Redesigning a minibinder against 3-dehydroquinate dehydratase

The target is bacterial 3-dehydroquinate dehydratase, an enzyme of the shikimate pathway. The site combines helix surfaces, neighbouring loops and the end of the chain.

Target sequence: MNILVINGPNLNMLGRRDSQHYGSLTLNAIEDLLRKKARELGAGAEQITLQFFQSNHEGALIDFIQKESFRAQGILINPGALTHYSYALRDALADAGVPVVEAHLSDIAQREPFRRISVIADIVTERVIGLKERSYIVGLEKLIARLRDIPA

Starting binder, 73 residues: DLMAEFRALRKYRLRLRKKRYERREALEAEESSEEEEEEFEREEARDSAELAAITAELNRMRKELTRQIDAAQ

In silico complex, binder last:
């Protein structure tokens, strides 16, 4: 089972941003937590392979989804600010034809008004918001549960 | 073209999975009659069989797509 774990703009700067909103972990540290979680979820079941990609470039994210999605069974994505305005990313995620879980480190509903809008919310399977690094862990759990859901 | 067919069938499967999930949530969220439970079970059996058939077809298509892409490398 191959899962794409995608991070949008500025998420390469985790660990150097406002820890109140984002926590203190680097993106690499979060990836290590996700690898550990994937091993736990795969124990005694189908193995889970995570493929990580981060870019500050919207087109690079779209290209990655188009290139890799036919081999993937699901997507865990934190789109960063693209969440609020990128219909191009929305279309790429929808066209992938796999379950998508949207994750956010901060509680975007409690910040600037524009952060309350997700242009991808209607095409994702689940949203996990405001748990800092745990948003990714919970997001992966929900994604795997949906992929394994019987009678799915 | 096989890739276009694969992507279209994948999107159809995703819509079917969403429909099943929403139907299950609706049943669990409220009390239901015996008739509603029987209809739920019939719909679940039909969709479950369709999902299995679609998934098997998608697996065949993906293997063939992988073979074609690897051969072109």

The binder has two helices. Met3 and Phe6 of the first, with Arg62 and Ile69 of the second, surround target Phe70. Further along, the first helix passes the target's Gly97–Pro99 loop and reaches its Arg146 and Pro151.

All structures and changes in binding described here are predictions, not measurements. Each step alters binder residues and is compared with the baseline, the best design up to that point.

Step 1. Leu14→Phe + Tyr21→Phe. Leu14 lies against target Gly97, Val98 and Pro99, while Tyr21 touches and hydrogen-bonds to target Arg146. The variant is predicted to bind worse and is set aside. It has no reliable placement, so its contacts cannot be read. Losing the hydroxyl that faces Arg146 may matter, but the two changes cannot be separated.

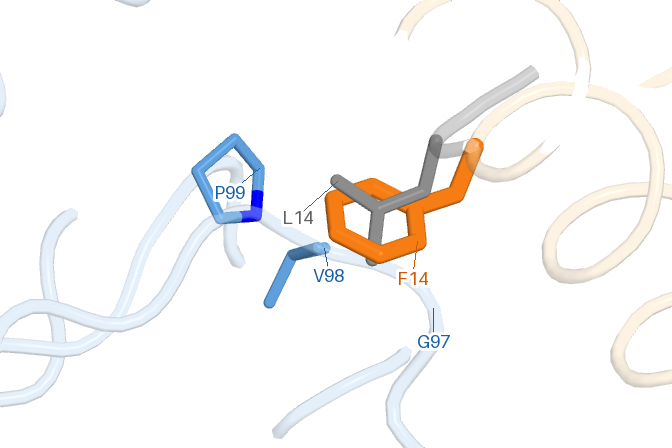
Leu14→Phe beside target Gly97, Val98 and Pro99, with the old side chain gray, the new one orange and target residues blue. Only one of the repeated predictions is pictured each time, with dashes for its possible hydrogen bonds; some don't hold up in repeat predictions, and the text doesn't count them.

Step 2. Arg24→Trp + Glu44→Ile. Arg24 rests on target Pro151, and Glu44, in the second helix, has no lasting contact. The modelled interaction is essentially unchanged, so the baseline stays. Trp24 also rests on Pro151, Ile44 finds no partner, and binder Arg10 loses its hydrogen bond to the target Phe70 backbone. The indole seems to offer the proline little beyond what arginine's long chain supplies.

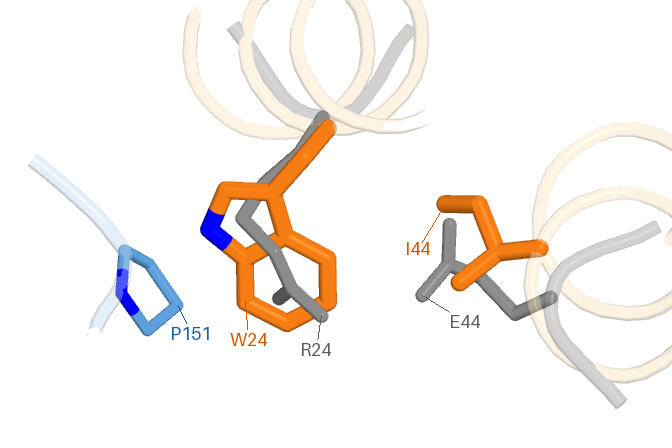
Arg24→Trp and Glu44→Ile, shown with target Pro151.

Step 3. Arg20→Val + Arg62→Ile. Arg20 has no steady partner, whereas Arg62 lies against target Phe70. The pair is predicted to destabilize the complex and is dropped. Ile62 only grazes Phe70, and binder Arg24 leaves target Pro151. Val20 and binder Arg17 reach target Ile150, and Arg17 forms backbone hydrogen bonds, but these gains apparently fail to offset the losses.

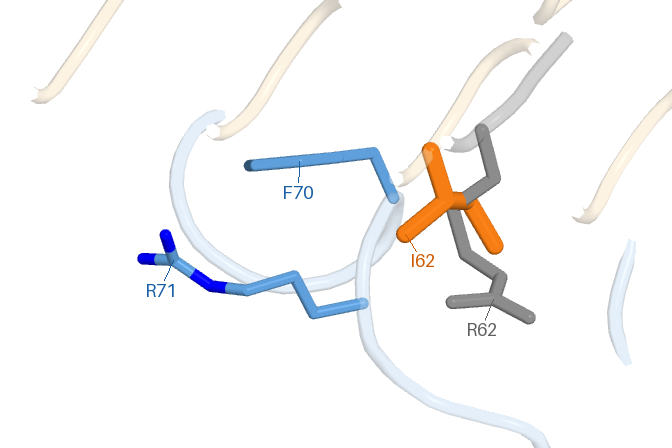
Arg62→Ile near target Phe70 and Arg71.

Step 4. Arg20→Lys + Tyr21→Asp. Arg20 is free of the target, and Tyr21 hydrogen-bonds to its Arg146. Predicted binding is about the same, and neither change is kept. Lys20 remains free, Asp21 forms a salt bridge with Arg146, and binder Arg24 loses target Pro151. A carboxylate can plausibly replace the tyrosine hydroxyl, since both present oxygen to the arginine.

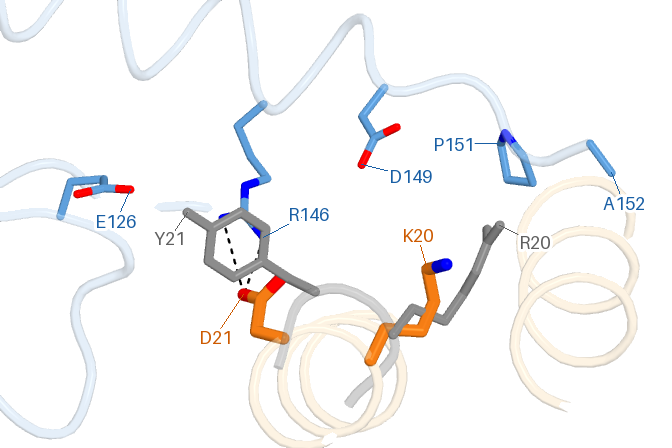
Tyr21→Asp and Arg20→Lys with target Glu126, Arg146, Asp149, Pro151 and Ala152.

Step 5. Arg10→Phe + Leu14→Phe. Arg10 hydrogen-bonds to the backbone of target Ser69, Phe70, Ala72 and Ala96 and touches Phe70, Gly97 and Val98; Leu14 covers the adjoining loop. The modelled interaction gets much weaker, and the baseline stands. No dependable binding arrangement emerges. Phenylalanine cannot donate hydrogen bonds to backbone carbonyls, which makes the loss of Arg10 a likely cause.

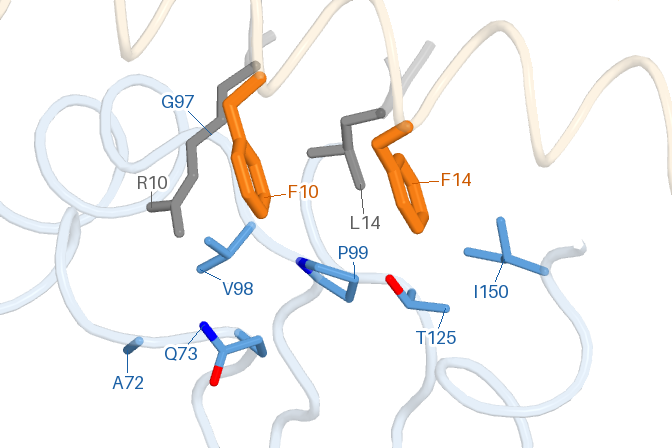
Arg10→Phe and Leu14→Phe near target Ala72, Gln73, the Gly97–Pro99 loop and Ile150.

Step 6. Leu14→Phe + Arg17→His. Leu14 sits on the target's Gly97–Pro99 loop, and Arg17 just brushes target Pro99 and Leu147. This variant is predicted to bind better and becomes the baseline. Phe14 keeps the loop contacts, while His17 fits against target Arg146, Asp149 and Ile150 and hydrogen-bonds to Asp149. Binder Arg13 gains Ile150, and Leu51 and Thr55 engage target Pro151, although Arg10 and Arg24 lose some packing. The compact, polar imidazole probably suits this charged patch. Phe14 is evidently acceptable here, which points toward its companion changes in steps 1 and 5.

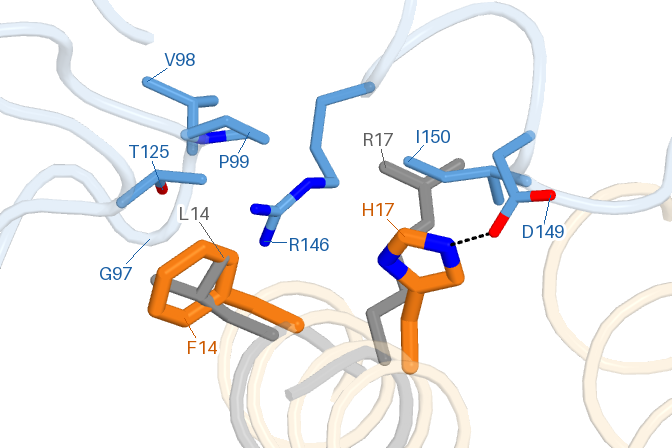
Leu14→Phe and Arg17→His with the target's Gly97–Pro99 loop, Arg146, Asp149 and Ile150.

Step 7. Phe14→Trp + Arg62→Phe. Phe14 spans target Gly97, Val98 and Pro99, and Arg62 touches target Phe70. The complex is predicted to be less stable, so both changes are discarded. Trp14 keeps Pro99 but trades Gly97 and Val98 for target Thr125, and binder Arg13 loses target Ile150. Phe62 touches target Phe70 and Arg71. Tryptophan may be too large for the loop, though removing Arg62 could also contribute.

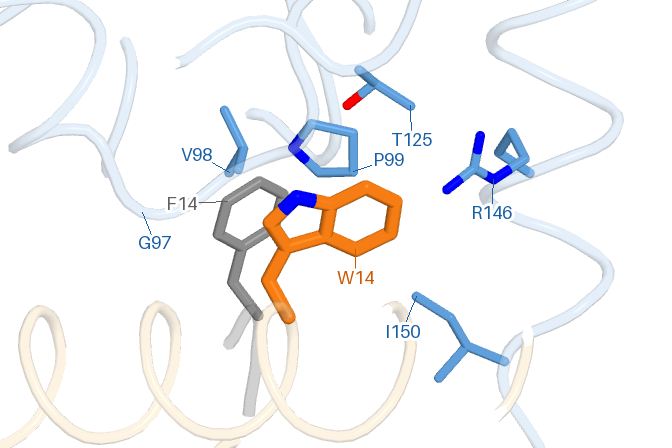
Phe14→Trp beside the target's Gly97–Pro99 loop, Thr125, Arg146 and Ile150.

Step 8. His17→Arg + Arg62→Ser. His17 meets target Arg146, Asp149 and Ile150, while Arg62 leans on target Phe70. Predicted binding is far worse, and the baseline is retained. Arg17 holds only Ile150, and Ser62 scarcely reaches Phe70. Binder Arg20 also loses a salt bridge to Asp149, and Leu51 leaves target Pro151. Loosening both ends of the site probably outweighs the contacts that binder Arg7 and Arg10 gain.

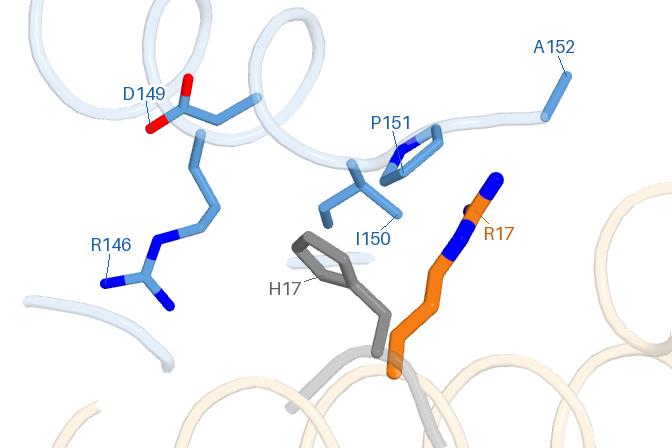
His17→Arg near target Arg146 and Asp149–Ala152.

Step 9. Arg10→Val + Tyr21→Met. Arg10 bonds to the backbone of target Ser69, Phe70 and Ala96 and touches Val98; Tyr21 lies on target Arg146. The changes are predicted to destabilize the complex greatly and are rejected. The binder can no longer be placed with confidence. Valine has neither arginine's reach nor its hydrogen-bond donors, and methionine lacks tyrosine's ring and hydroxyl, so either may be responsible.

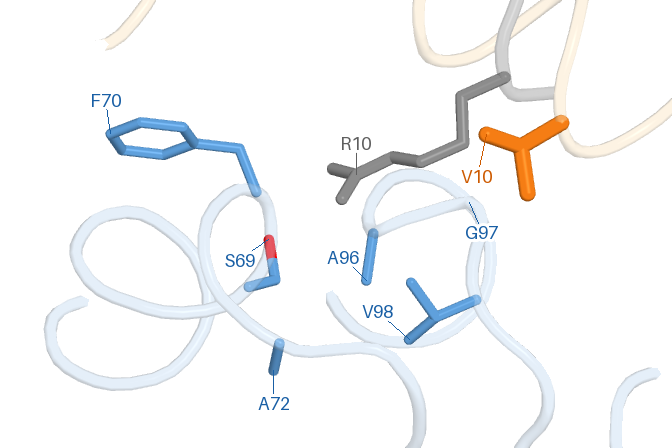
Arg10→Val among target Ser69, Phe70, Ala72 and Ala96–Val98.

Step 10. Glu44→Gln + Ile69→Val. Glu44 makes no steady contact, and Ile69 touches target Phe70. The modelled interaction gets stronger, and both changes enter the baseline. Gln44 still has no partner, and Val69 keeps Phe70. Binder Arg62 now hydrogen-bonds to the Phe70 backbone, Ser48 meets target Pro151 and Arg10 regains target Gly97, while Arg13 and Arg20 lose contacts. The smaller valine may let the second helix settle differently, but the changed residues' own contacts do not explain the gain.

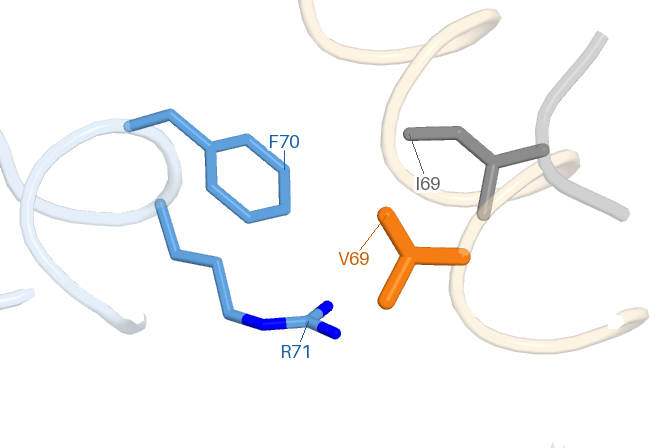
Ile69→Val beside target Phe70 and Arg71.

Step 11. Phe6→Met + Tyr21→His. Phe6 lies against target Phe70, and Tyr21 against target Arg146. The variant is predicted to bind much worse and is not pursued. Its position on the target is uncertain. Methionine gives up a possible ring-to-ring contact, and histidine is shorter than tyrosine and has no side-chain oxygen; the cost cannot be divided between them.

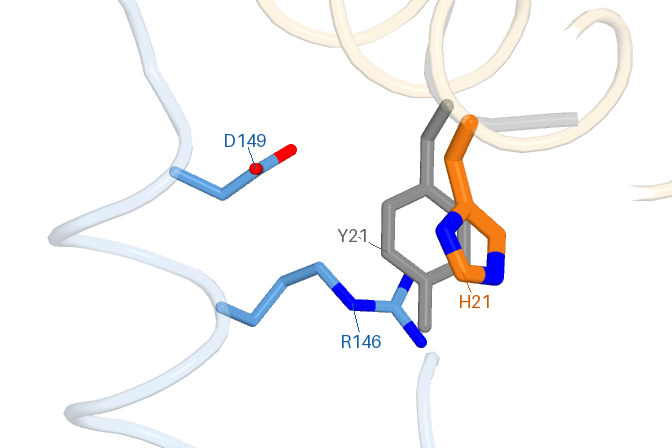
Tyr21→His near target Arg146 and Asp149, with the variant superimposed on the baseline's pose.

Step 12. Arg10→Lys + Arg20→Tyr. Arg10 bonds to the backbone of target Ser69 and Ala96 and touches Gly97 and Val98; Arg20 now rests on target Pro151. The modelled interaction weakens sharply, leaving the baseline in place. Lys10 bonds to Ser69 and target Ala72 but loses Ala96 and the loop packing. Tyr20 keeps Pro151, while binder His17 loses target Arg146 and its side-chain bond to Asp149. Positive charge alone seems insufficient at position 10, where arginine's broad guanidinium can bridge separated carbonyls, although Tyr20 may share the blame.

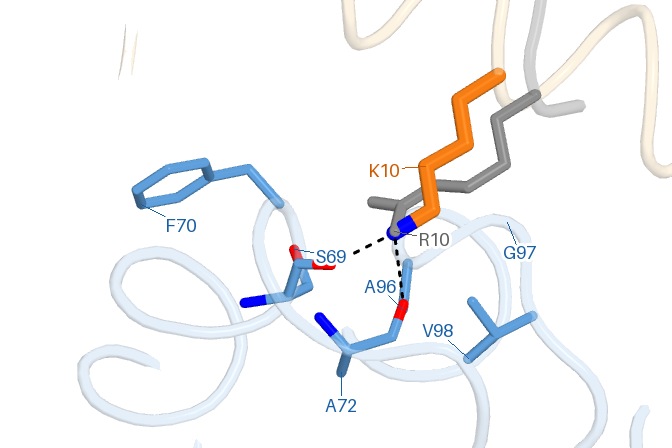
Arg10→Lys among target Ser69, Phe70, Ala72 and Ala96–Val98.

Step 13. Lys11→Arg + His17→Trp. Lys11 forms a salt bridge with target Asp95, and His17 bonds to both the side chain and backbone of target Asp149. Binding is predicted to worsen, so neither change survives. Arg11 loses the salt bridge and barely reaches Asp95. Trp17 touches target Arg146 and Ile150 and still bonds to the Asp149 side chain, but loses the backbone bond. Both larger residues appear to fit less precisely despite their similar chemistry.

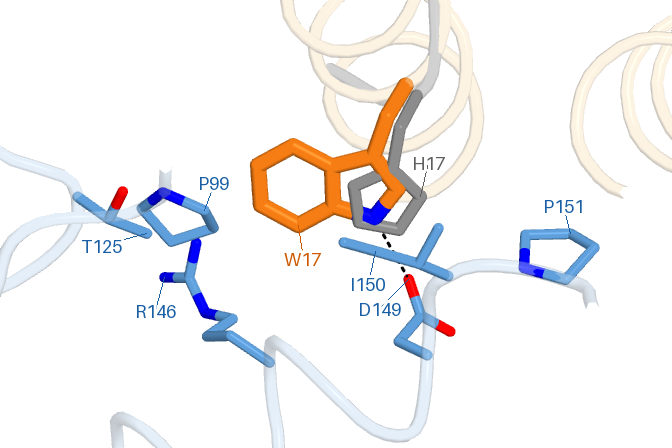
His17→Trp with target Pro99, Thr125, Arg146 and Asp149–Pro151.

Step 14. Arg10→Glu + Arg13→Gln. Arg10 links the backbone of target Ser69 and Ala96, while Arg13 only skims target Ile150. The pair is predicted to destabilize the complex and is abandoned. Glu10 touches target Gly97 and Val98 without the backbone bonds, and Gln13 remains marginal. Binder Phe14 loses Gly97, though Arg7 and Arg20 gain polar contacts. The likely problem is that a carboxylate cannot donate hydrogen bonds to carbonyl oxygens.

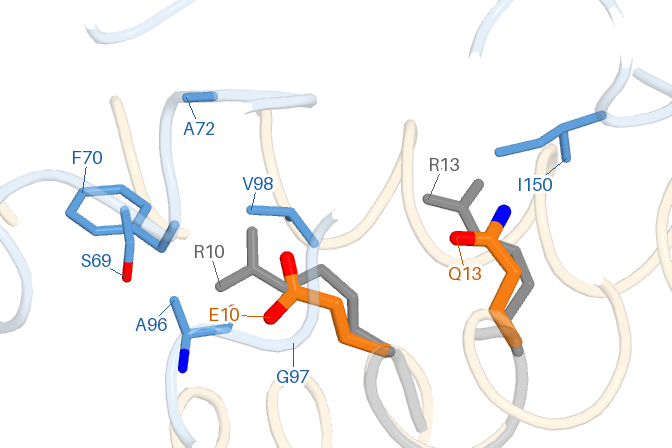
Arg10→Glu and Arg13→Gln near target Ser69, Phe70, Ala96–Val98 and Ile150.

Step 15. Leu65→Gln + Asp70→Ala. Leu65 touches target Phe70, and the binder's Asp70 pairs with target Arg71. The modelled interaction gets weaker, and the baseline holds. Gln65 still meets Phe70, but Ala70 has no partner. Binder Val69 leaves Phe70, whose backbone now bonds to binder Arg10 instead of Arg62. A lost salt bridge and a more polar neighbour for the ring could both contribute.

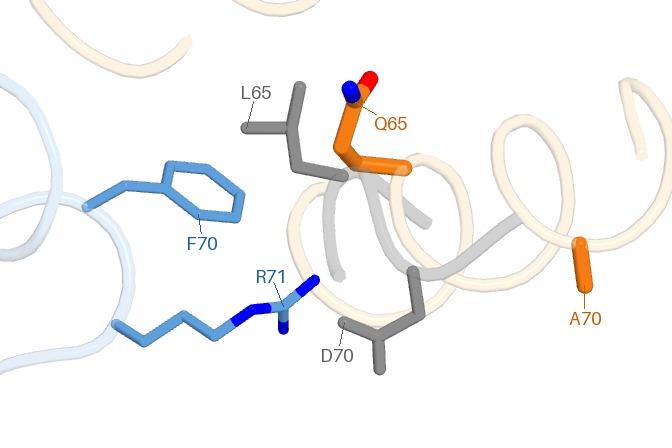
Leu65→Gln and Asp70→Ala beside target Phe70 and Arg71.

Step 16. Tyr21→Leu + Arg62→Tyr. Tyr21 lies on target Arg146; Arg62 touches target Phe70 and Arg71 and bonds to the Phe70 backbone. This design is predicted to bind far worse and is set aside. Both replacements keep their packing partners, but Tyr62 lacks the backbone bond, and binder His17 loses Arg146 and its side-chain bond to target Asp149. Binder Arg10 and Lys18 gain backbone bonds without rescuing the design. Packing alone appears inadequate at one or both changed positions.

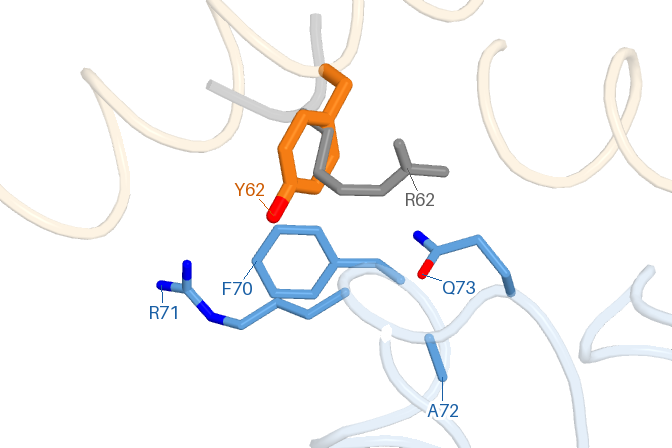
Arg62→Tyr near target Phe70, Arg71, Ala72 and Gln73.

Step 17. Arg20→Leu + Thr66→Ile. Arg20 rests on target Pro151, and Thr66 lies at the fringe of target Phe70 and Arg71. The changes are predicted to stabilize the complex and are adopted. Leu20 has no steady contact, and Ile66 stays at the fringe. Binder Arg13 gains target Ile150 and Ala52 gains Pro151, while Arg10 loses target Gly97. Direct contacts of the new residues do not explain the result, so a small shift of the helices is a possible cause.

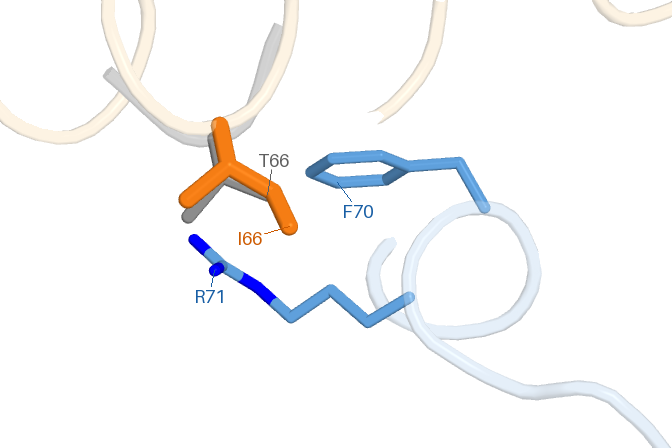
Thr66→Ile near target Phe70 and Arg71.

The best design overall comes from step 17. It carries Leu14→Phe + Arg17→His + Arg20→Leu + Glu44→Gln + Thr66→Ile + Ile69→Val, has a confidently modelled interface, and is predicted to bind far better than the starting binder.

Final sequence: DLMAEFRALRKYRFRLHKKLYERREALEAEESSEEEEEEFEREQARDSAELAAITAELNRMRKELIRQVDAAQ

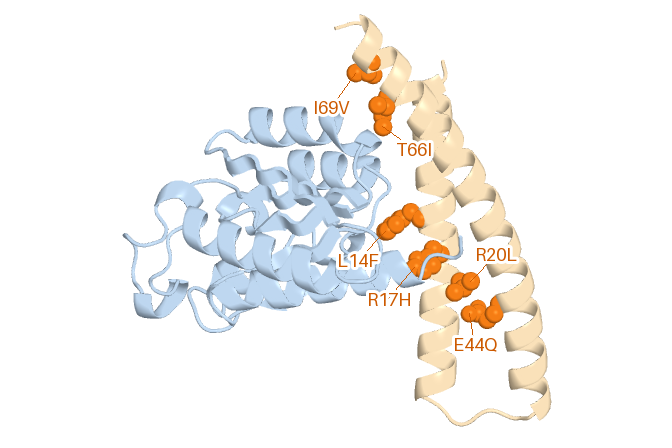
The final complex, with the target pale blue, the binder pale orange and side chains that differ from the start as orange spheres.

Because the changes come in pairs, preferences at single positions remain inferences. The predictions favor nonpolar side chains around target Phe70, supplied by binder Met3, Phe6, Leu65 and Val69, with Arg62 and an acidic residue at position 70 beside target Arg71. They favor arginine at binder position 10, donating hydrogen bonds to the backbone of target Ser69, Ala72 and Ala96. Next to it, Lys11 pairs with target Asp95, and phenylalanine or leucine at position 14 covers the target's Gly97–Pro99 loop.

At the other end, the predictions favor histidine at binder position 17, fitted against target Arg146, Asp149 and Ile150, and an oxygen-bearing side chain at 21, either tyrosine or, in the one setting tried, aspartate. Binder Ser48, Leu51, Ala52 and Thr55 receive the target's terminal Pro151 and Ala152, while positions 20, 24 and 44 seem more tolerant. The changes to avoid are those found only in designs predicted to bind worse, chiefly replacing Arg10 or Arg62, putting tryptophan at 14 or 17, giving position 21 a side chain without oxygen, and disrupting the salt bridges to target Asp95 and Arg71.